# Shaping a minibinder against an acyl carrier protein

The target is an acyl carrier protein from Pseudomonadota, a member of a family that shuttles growing acyl chains between enzymes.

Target sequence: MTTTPFFAPDGPSGPLTASLLDLPAALRRMVLVDDILARLADALAADPGDIGADARFTDLGIDSKRALEIKEDLEEALGRPLPATLLFDHPTPDRLAGHILDGLPDRAPASTRPVADAAGDEADDPSAALDAALARYGL

The site spans two helical stretches, one early in the chain and one near the C-terminus, together with their neighbouring loops. Facing it is a helical minibinder of 88 residues.

Starting binder: SSEELRNELKELAKELRKLIEKYKNIKDEELEEFKKAIGEYADKVVEFREKNKGRGEKFLRELLRIAAILHKKLMRKIRRARRRAAAQ

Modelled complex:
Amino acid sequence: MTTTPFFAPDGPSGPLTASLLDLPAALRRMVLVDDILARLADALAADPGDIGADARFTDLGIDSKRALEIKEDLEEALGRPLPATLLFDHPTPDRLAGHILDGLPDRAPASTRPVADAAGDEADDPSAALDAALARYGL
Amino acid sequence: SSEELRNELKELAKELRKLIEKYKNIKDEELEEFKKAIGEYADKVVEFREKNKGRGEKFLRELLRIAAILHKKLMRKIRRARRRAAAQ
């Protein structure tokens, strides 16, 4: 068993950490789950909408090499070290998200700067998304 | 009951629709209060989700995802408004 030592909160943070701390706490878990699902979809060449937040990584076909790559990408995005066993210790997107949120610092370091995301902002239409959700679930 | 759940999900969607519509015409002086309203809405959805464990879960996730999109758009407006105020 390998555990990562508790990390001092004074280190620089990555853009994912800054984005999560900018959100209301109630939205953080859902946003982080969506981020993890997108990373899994890229690794599997799949649609993130087809991956459940409670699906186990091993059932999705994530092998040890892909699990390590996802861990390394999350390390870079979060700006802190993560254990090599991350996806085994927290084997679903939802459980992994909870673990990551438990490790967030109380505040973003002053030097952290979120990257502007013009393409994502303009592509998303919340009104259309709500219409689609209502239609999909017969509401 | 199943009908009661359906009606409650519809009400949560109506509340989100109202937030989306208010966002379209929002003024700079309303931005901070609107940020609080999105957070309060998200709190309500999370609380409802906990009470109804597993029922309506996929739809409730969609509502939270849409609220997060709206929050992201709002924060861009807030940061732009702050930059304009600082330039004066």

All the structures here are computed, as is every judgement that a change strengthens, weakens or preserves binding. Each mutant is built on and compared with the reference, meaning the best design so far.

## Helix 2 and the end of helix 3

Does R79K render the binder less effective at binding the target? No, it is predicted to be about equally effective. Late in helix 3, R79 forms a salt bridge with the target's D22. Lysine keeps both the positive charge and the bridge, and also touches target P114. The starting design remains the reference.

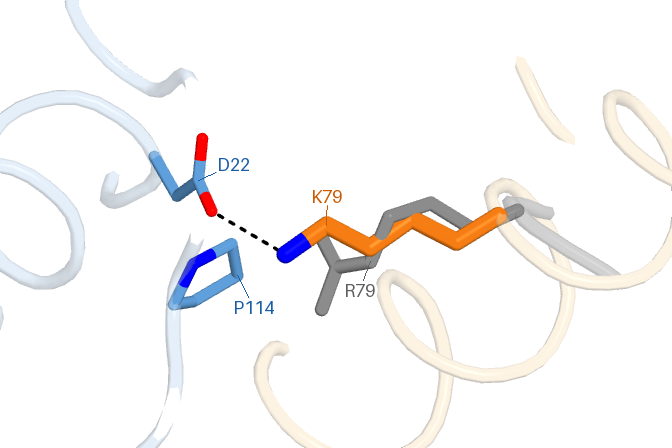
R79K beside target D22 and P114, with the old side chain in gray, the new one in orange and target residues in blue. Here and below, any dashes link polar atoms that lie close in one sampled model; the text counts only contacts that most of the models share.

How does V46N affect complex formation? The complex is predicted to be favoured. In helix 2, valine only grazes the target's A26, whereas asparagine forms a hydrogen bond to its backbone. A polar amide can satisfy a backbone group as valine cannot, which may explain the gain. Binder A42 also settles against A26, and binder R61 gains a salt bridge with target D34. V46N is carried forward.

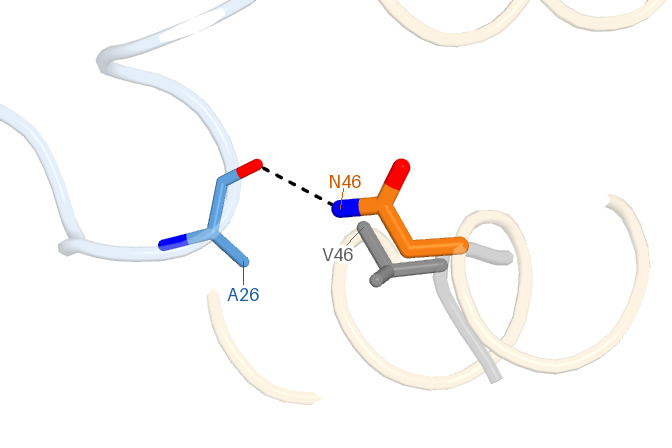
V46N next to target A26.

Suppose R80K is introduced: what happens to binding? Probably very little. Neither arginine nor lysine makes a lasting contact with the target from this position in helix 3, and the charge stays the same. The reference keeps R80.

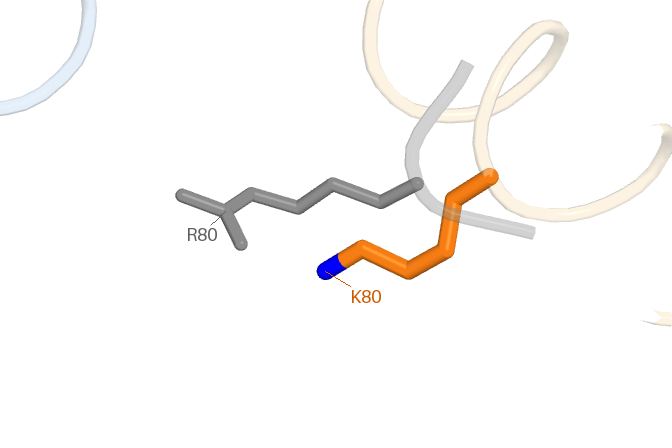
R80K, with the old binder laid onto the new pose and no target residue near enough to draw.

## Along the target's C-terminal stretch

Is E62D expected to increase affinity? No change is expected. In helix 3, E62 rests against the target's A133 and forms a salt bridge with its R136. Aspartate is one carbon shorter but manages both contacts, so this pairing seems to allow some slack. E62 stays.

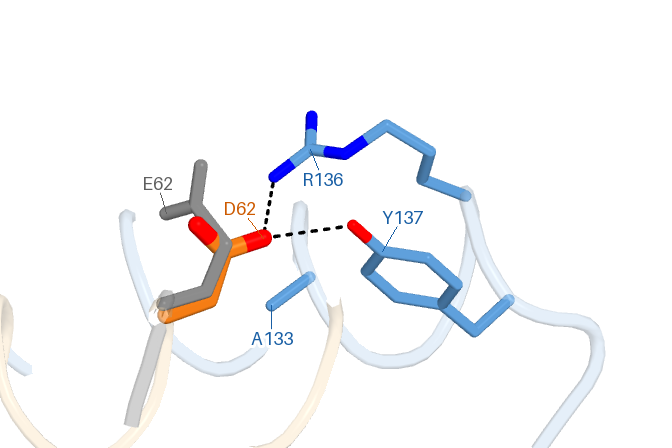
E62D with target A133, R136 and Y137.

Is the K73Y mutant predicted to bind more strongly? No, it appears comparable. K73, in helix 3, forms hydrogen bonds to the backbone of target D121 and D124 and lies against P126. Tyrosine gives up D121 but keeps the other two and touches E122, with which binder R76 gains a salt bridge. The loop seems to accommodate either side chain, and the reference is unchanged.

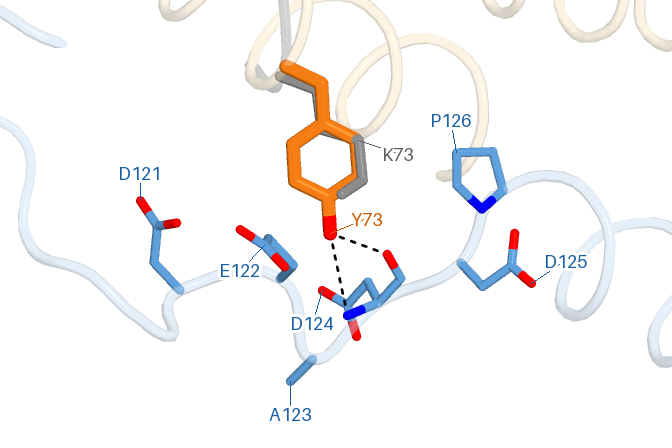
K73Y against the target loop from D121 to P126.

Does K58Y make the binder less effective? No, the prediction is much the same. Early in helix 3, lysine lies against the target's Y137, and tyrosine does likewise. Both offer a nonpolar surface to that ring, and being aromatic brings no evident advantage. K58 is retained.

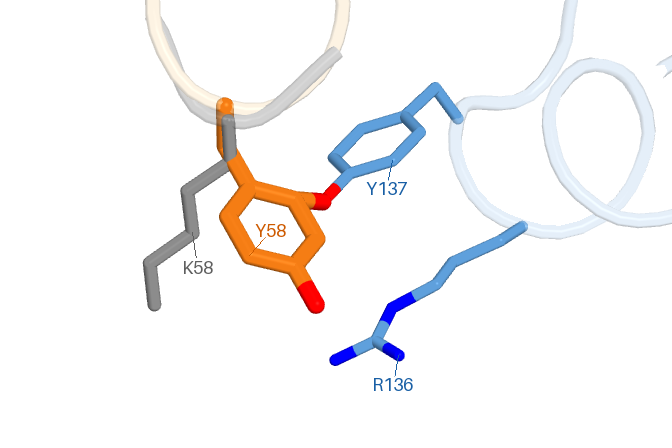
K58Y near target R136 and Y137.

## The middle of the interface

What do D43S and I66T together do to complex formation? They are predicted to favour it. At position 43 in helix 2, serine, like aspartate, hardly reaches the target's A26. In helix 3, I66 contacts target P126, A129 and L130, while the smaller threonine keeps only P126. Binder L70 now meets P126 and binder K72 forms a salt bridge with target D121, although binder K73 no longer lies against D124.

Removing a negative charge near an acidic target may help, as may a closer seating of helix 3, but neither change can be credited alone. Both enter the reference.

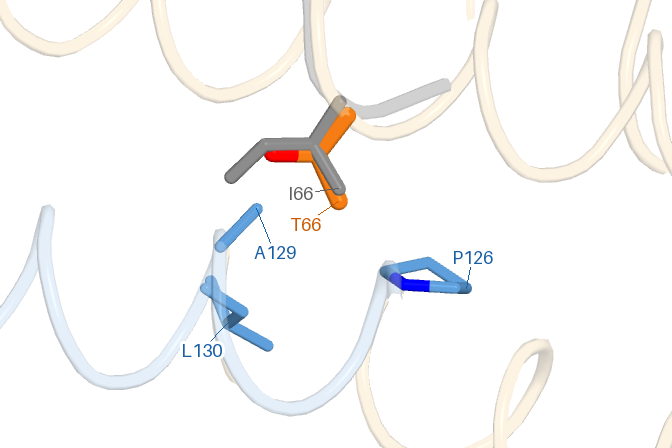
I66T facing target P126, A129 and L130.

If A68V is introduced, what becomes of binding? It would likely improve. Alanine in helix 3 falls just short of the target's L27 and V31, and valine sits against both. Its two methyl branches plausibly fill a gap and bury more of this hydrophobic patch. A68V joins the reference.

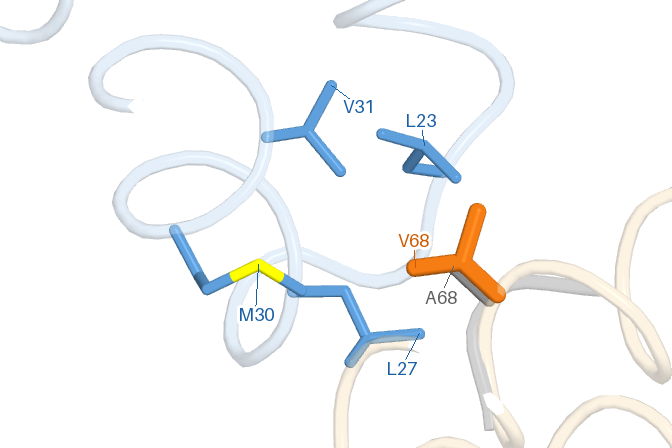
A68V among target L23, L27, M30 and V31.

Should K73S be expected to raise affinity? No, it is expected to stay level. Serine loses lysine's hydrogen bond to the backbone of target D124 and its contact with P126, while binder T66 picks up target A129. With both tyrosine and serine tolerated, position 73 appears to contribute less than its contacts suggest. The reference keeps lysine.

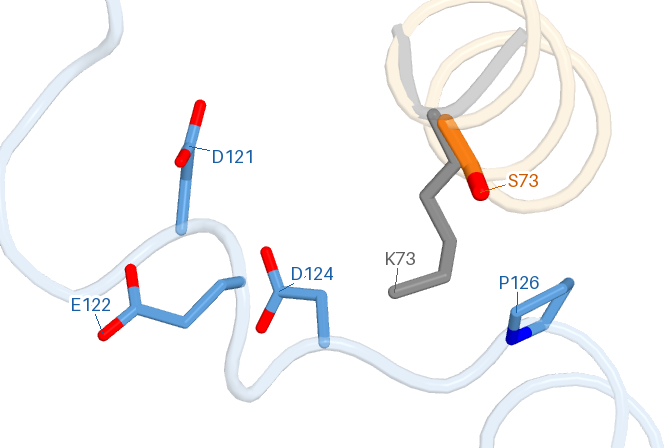
K73S near target D121, E122, D124 and P126.

## Around the target's L27 and M30

Is the mutant with L64F and R83S predicted to bind more strongly? No, it appears to bind more weakly. Both positions lie in helix 3. Phenylalanine meets the target's L27 and M30 just as leucine does, and position 83 has no stable contact with either side chain. Binder R61 takes over from binder R65 against M30, and binder L16 loses target L130. The bulky ring may shift the binder, though the paired changes leave the cause uncertain. Neither is kept.

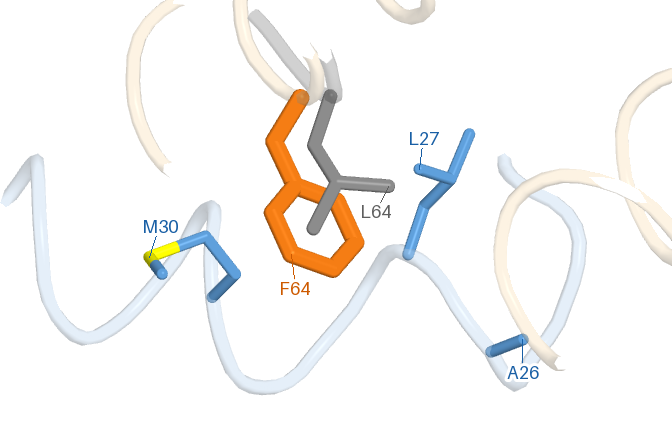
L64F beside target A26, L27 and M30.

Do A42L and N46S, both in helix 2, render the binder less effective? Yes, it is predicted to be far less effective. A42 nestles against the target's A26 and L27, yet the larger leucine only skims L23, L27 and M30. Serine at 46 touches M30 but lacks asparagine's hydrogen bond to the A26 backbone.

The effects spread: binder L64 loses target L27, and binder R65 loses both M30 and its salt bridge with D34. New bridges from binder R49 to target D34 and from binder K58 to target D50 do not compensate. Crowding at 42, the missing hydrogen bond or both may displace the binder. The reference stands.

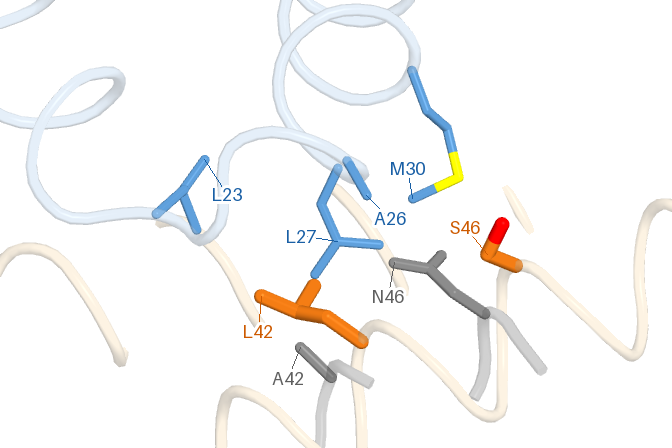
A42L and N46S with target L23, A26, L27 and M30.

What is the effect of R61M on complex formation? It is predicted to be essentially unaffected. In helix 3, methionine trades arginine's salt bridge with target D34 for a nonpolar contact with M30, and binder T66 reaches target A129. Binder R65 also pairs with D34, which may make the bridge from 61 dispensable. R61 remains.

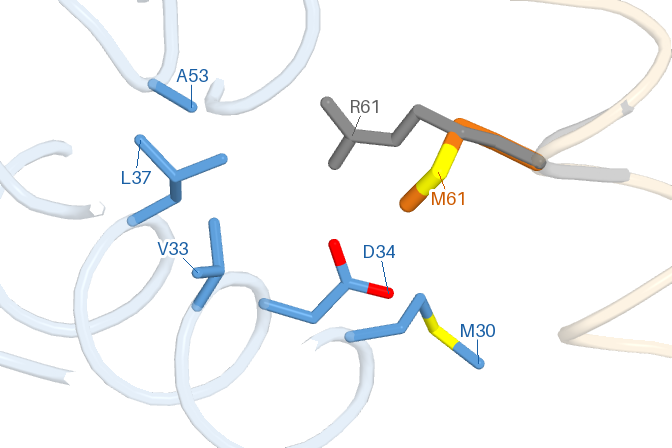
R61M near target M30, V33 and D34.

## The C-terminal helix and the acidic patches

Suppose the binder carries F59L: how does binding respond? It probably changes little. From helix 3, phenylalanine contacts the target's A133, L134, Y137 and L139, and leucine holds all but L139. In helix 1, binder L9 also loses L139, while binder A13 gains L134. A somewhat smaller hydrophobic side chain seems sufficient, but the reference keeps F59.

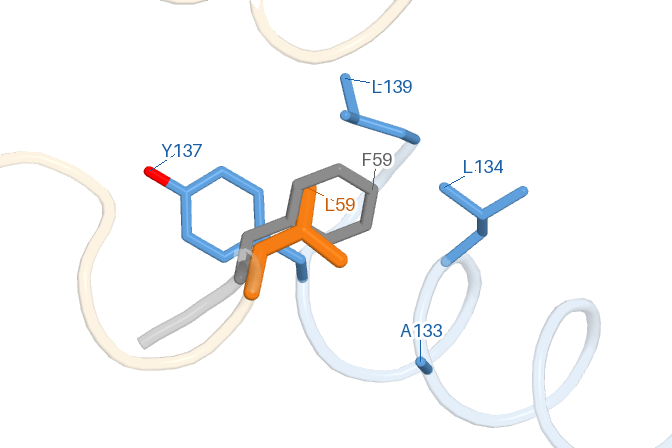
F59L among target A133, L134, Y137 and L139.

Are R76I and R80M together expected to increase affinity? No, about the same affinity is expected. Late in helix 3, R76 forms a salt bridge with target E122, whereas isoleucine merely brushes A118. Position 80 still has no lasting partner, and binder T66 gains target A129. The lost bridge may be worth little because it lies at the edge of the site, where water competes for charges. Neither change is adopted.

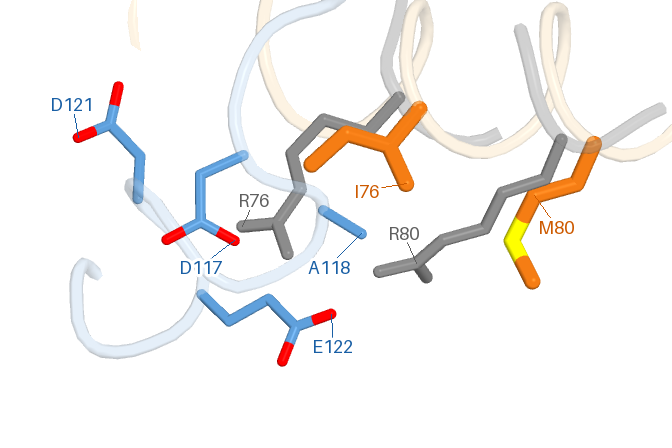
R76I and R80M near target D117, A118, D121 and E122.

Is the mutant combining E62W and L70Y predicted to bind more tightly? No, its binding appears weaker. Tryptophan spreads over the target's A129, L130, A133 and Y137 but forfeits glutamate's salt bridge with R136. Tyrosine at 70 meets target P126, as leucine does. Meanwhile, binder L16 and I20 both lose target L130, and I20 also loses S127. The larger rings on helix 3 may push helix 1 off the target, and the lost bridge may add to the cost. The two changes cannot be told apart, and both are dropped.

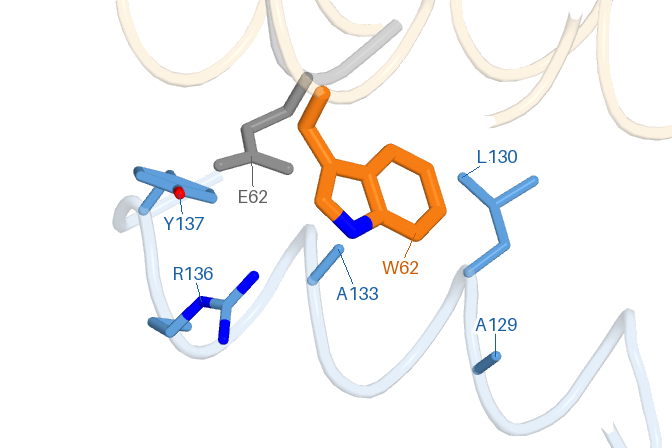
E62W against target A129, L130, A133, R136 and Y137.

Does L16I leave the binder less effective? No, it is predicted to be just as effective. Leucine and isoleucine both reach the target's L130 from helix 1. They match in size and hydrophobicity, and the different branching seems not to matter. L16 stays.

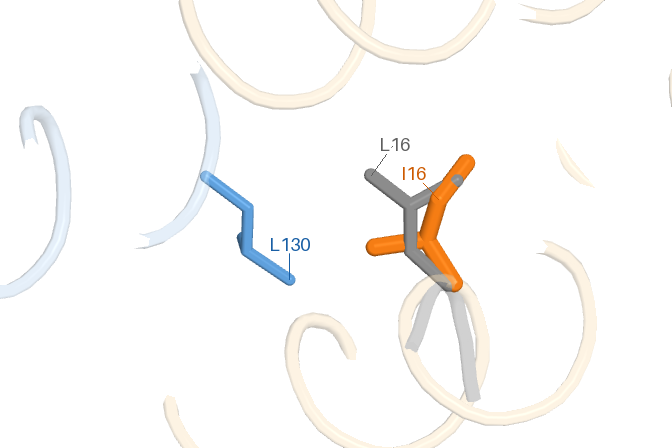
L16I next to target L130.

How does complex formation fare with R65M and R79L? It is predicted to be strongly disfavoured. Methionine at 65 keeps the contact with target M30 but loses the salt bridge to D34. Leucine at 79 loses the bridge to target D22 and touches P114 instead, while binder T66 gains target A129. Helix 3 thus gives up a charge pair at each end of the target's early helix. That probably explains the drop, although the share of each is unknown. Both arginines stay.

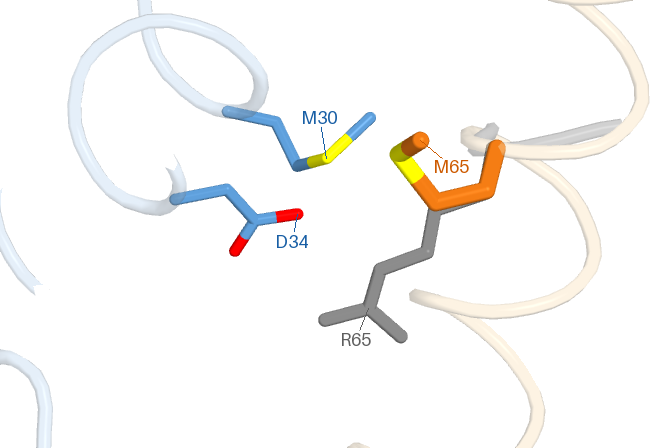
R65M beside target M30 and D34.

Suppose E62D is made again, now on a reference that includes S43, T66 and V68: what happens to binding? Probably little changes. Aspartate preserves glutamate's contact with target A133 and the salt bridge with R136, and binder T66 touches target A129. Either acidic residue seems to serve, and E62 is retained.

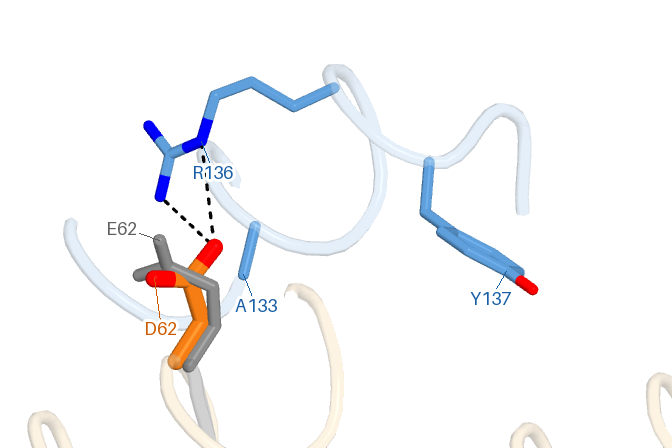
E62D facing target A133, R136 and Y137.

Is R76K expected to increase affinity? No, it is expected to remain about the same. Lysine still lies against the target's E122 but does not form arginine's salt bridge. This agrees with the isoleucine mutant in suggesting that the bridge is optional. The reference is unchanged.

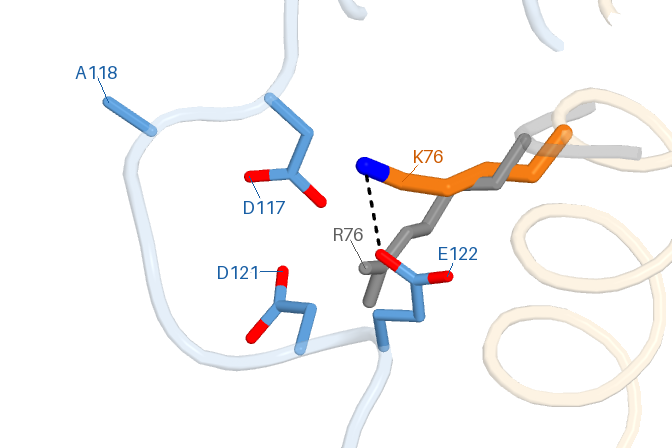
R76K near target D117, A118, D121 and E122.

## What this target wants from a binder

The best design overall carries D43S, V46N, I66T and A68V. It is predicted to bind far better than the starting design, and its interface is modelled with confidence.

Final binder: SSEELRNELKELAKELRKLIEKYKNIKDEELEEFKKAIGEYASKVNEFREKNKGRGEKFLRELLRTAVILHKKLMRKIRRARRRAAAQ

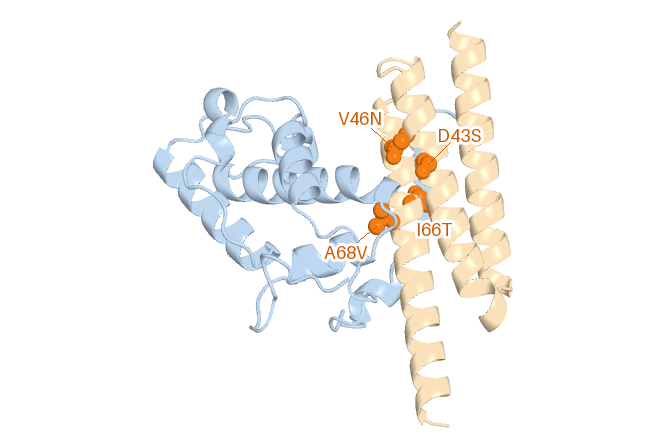
The whole final complex, with the target in pale blue, the binder in pale orange and the side chains that differ from the start as orange spheres.

Against the target's early helix, the predictions favour a snug fit. Binder A42, L64 and V68 cover target L27 and its neighbours, while N46 offers a hydrogen bond to the backbone of target A26. Valine at 68 and asparagine at 46 each improve predicted binding alone, whereas serine at 43 and threonine at 66 are supported only as a pair.

Against the C-terminal helix, the models favour keeping binder L16 and I20 on target L130, and phenylalanine or leucine at 59 against target A133, L134 and Y137. Binder T66, I69 and L70 gather around target P126.

Among charges, the predictions favour retaining arginine at 65 for target D34, arginine or lysine at 79 for target D22, and glutamate or aspartate at 62 for target R136. Binder positions 58, 61, 73, 76 and 80 appear more forgiving.

The main things to avoid, by these predictions, are neutralising 65 and 79 together and adding bulk where the fit is already close. Mutants with larger residues at 42, at 64, or at 62 and 70 all lose predicted binding, though none of those changes is tested alone.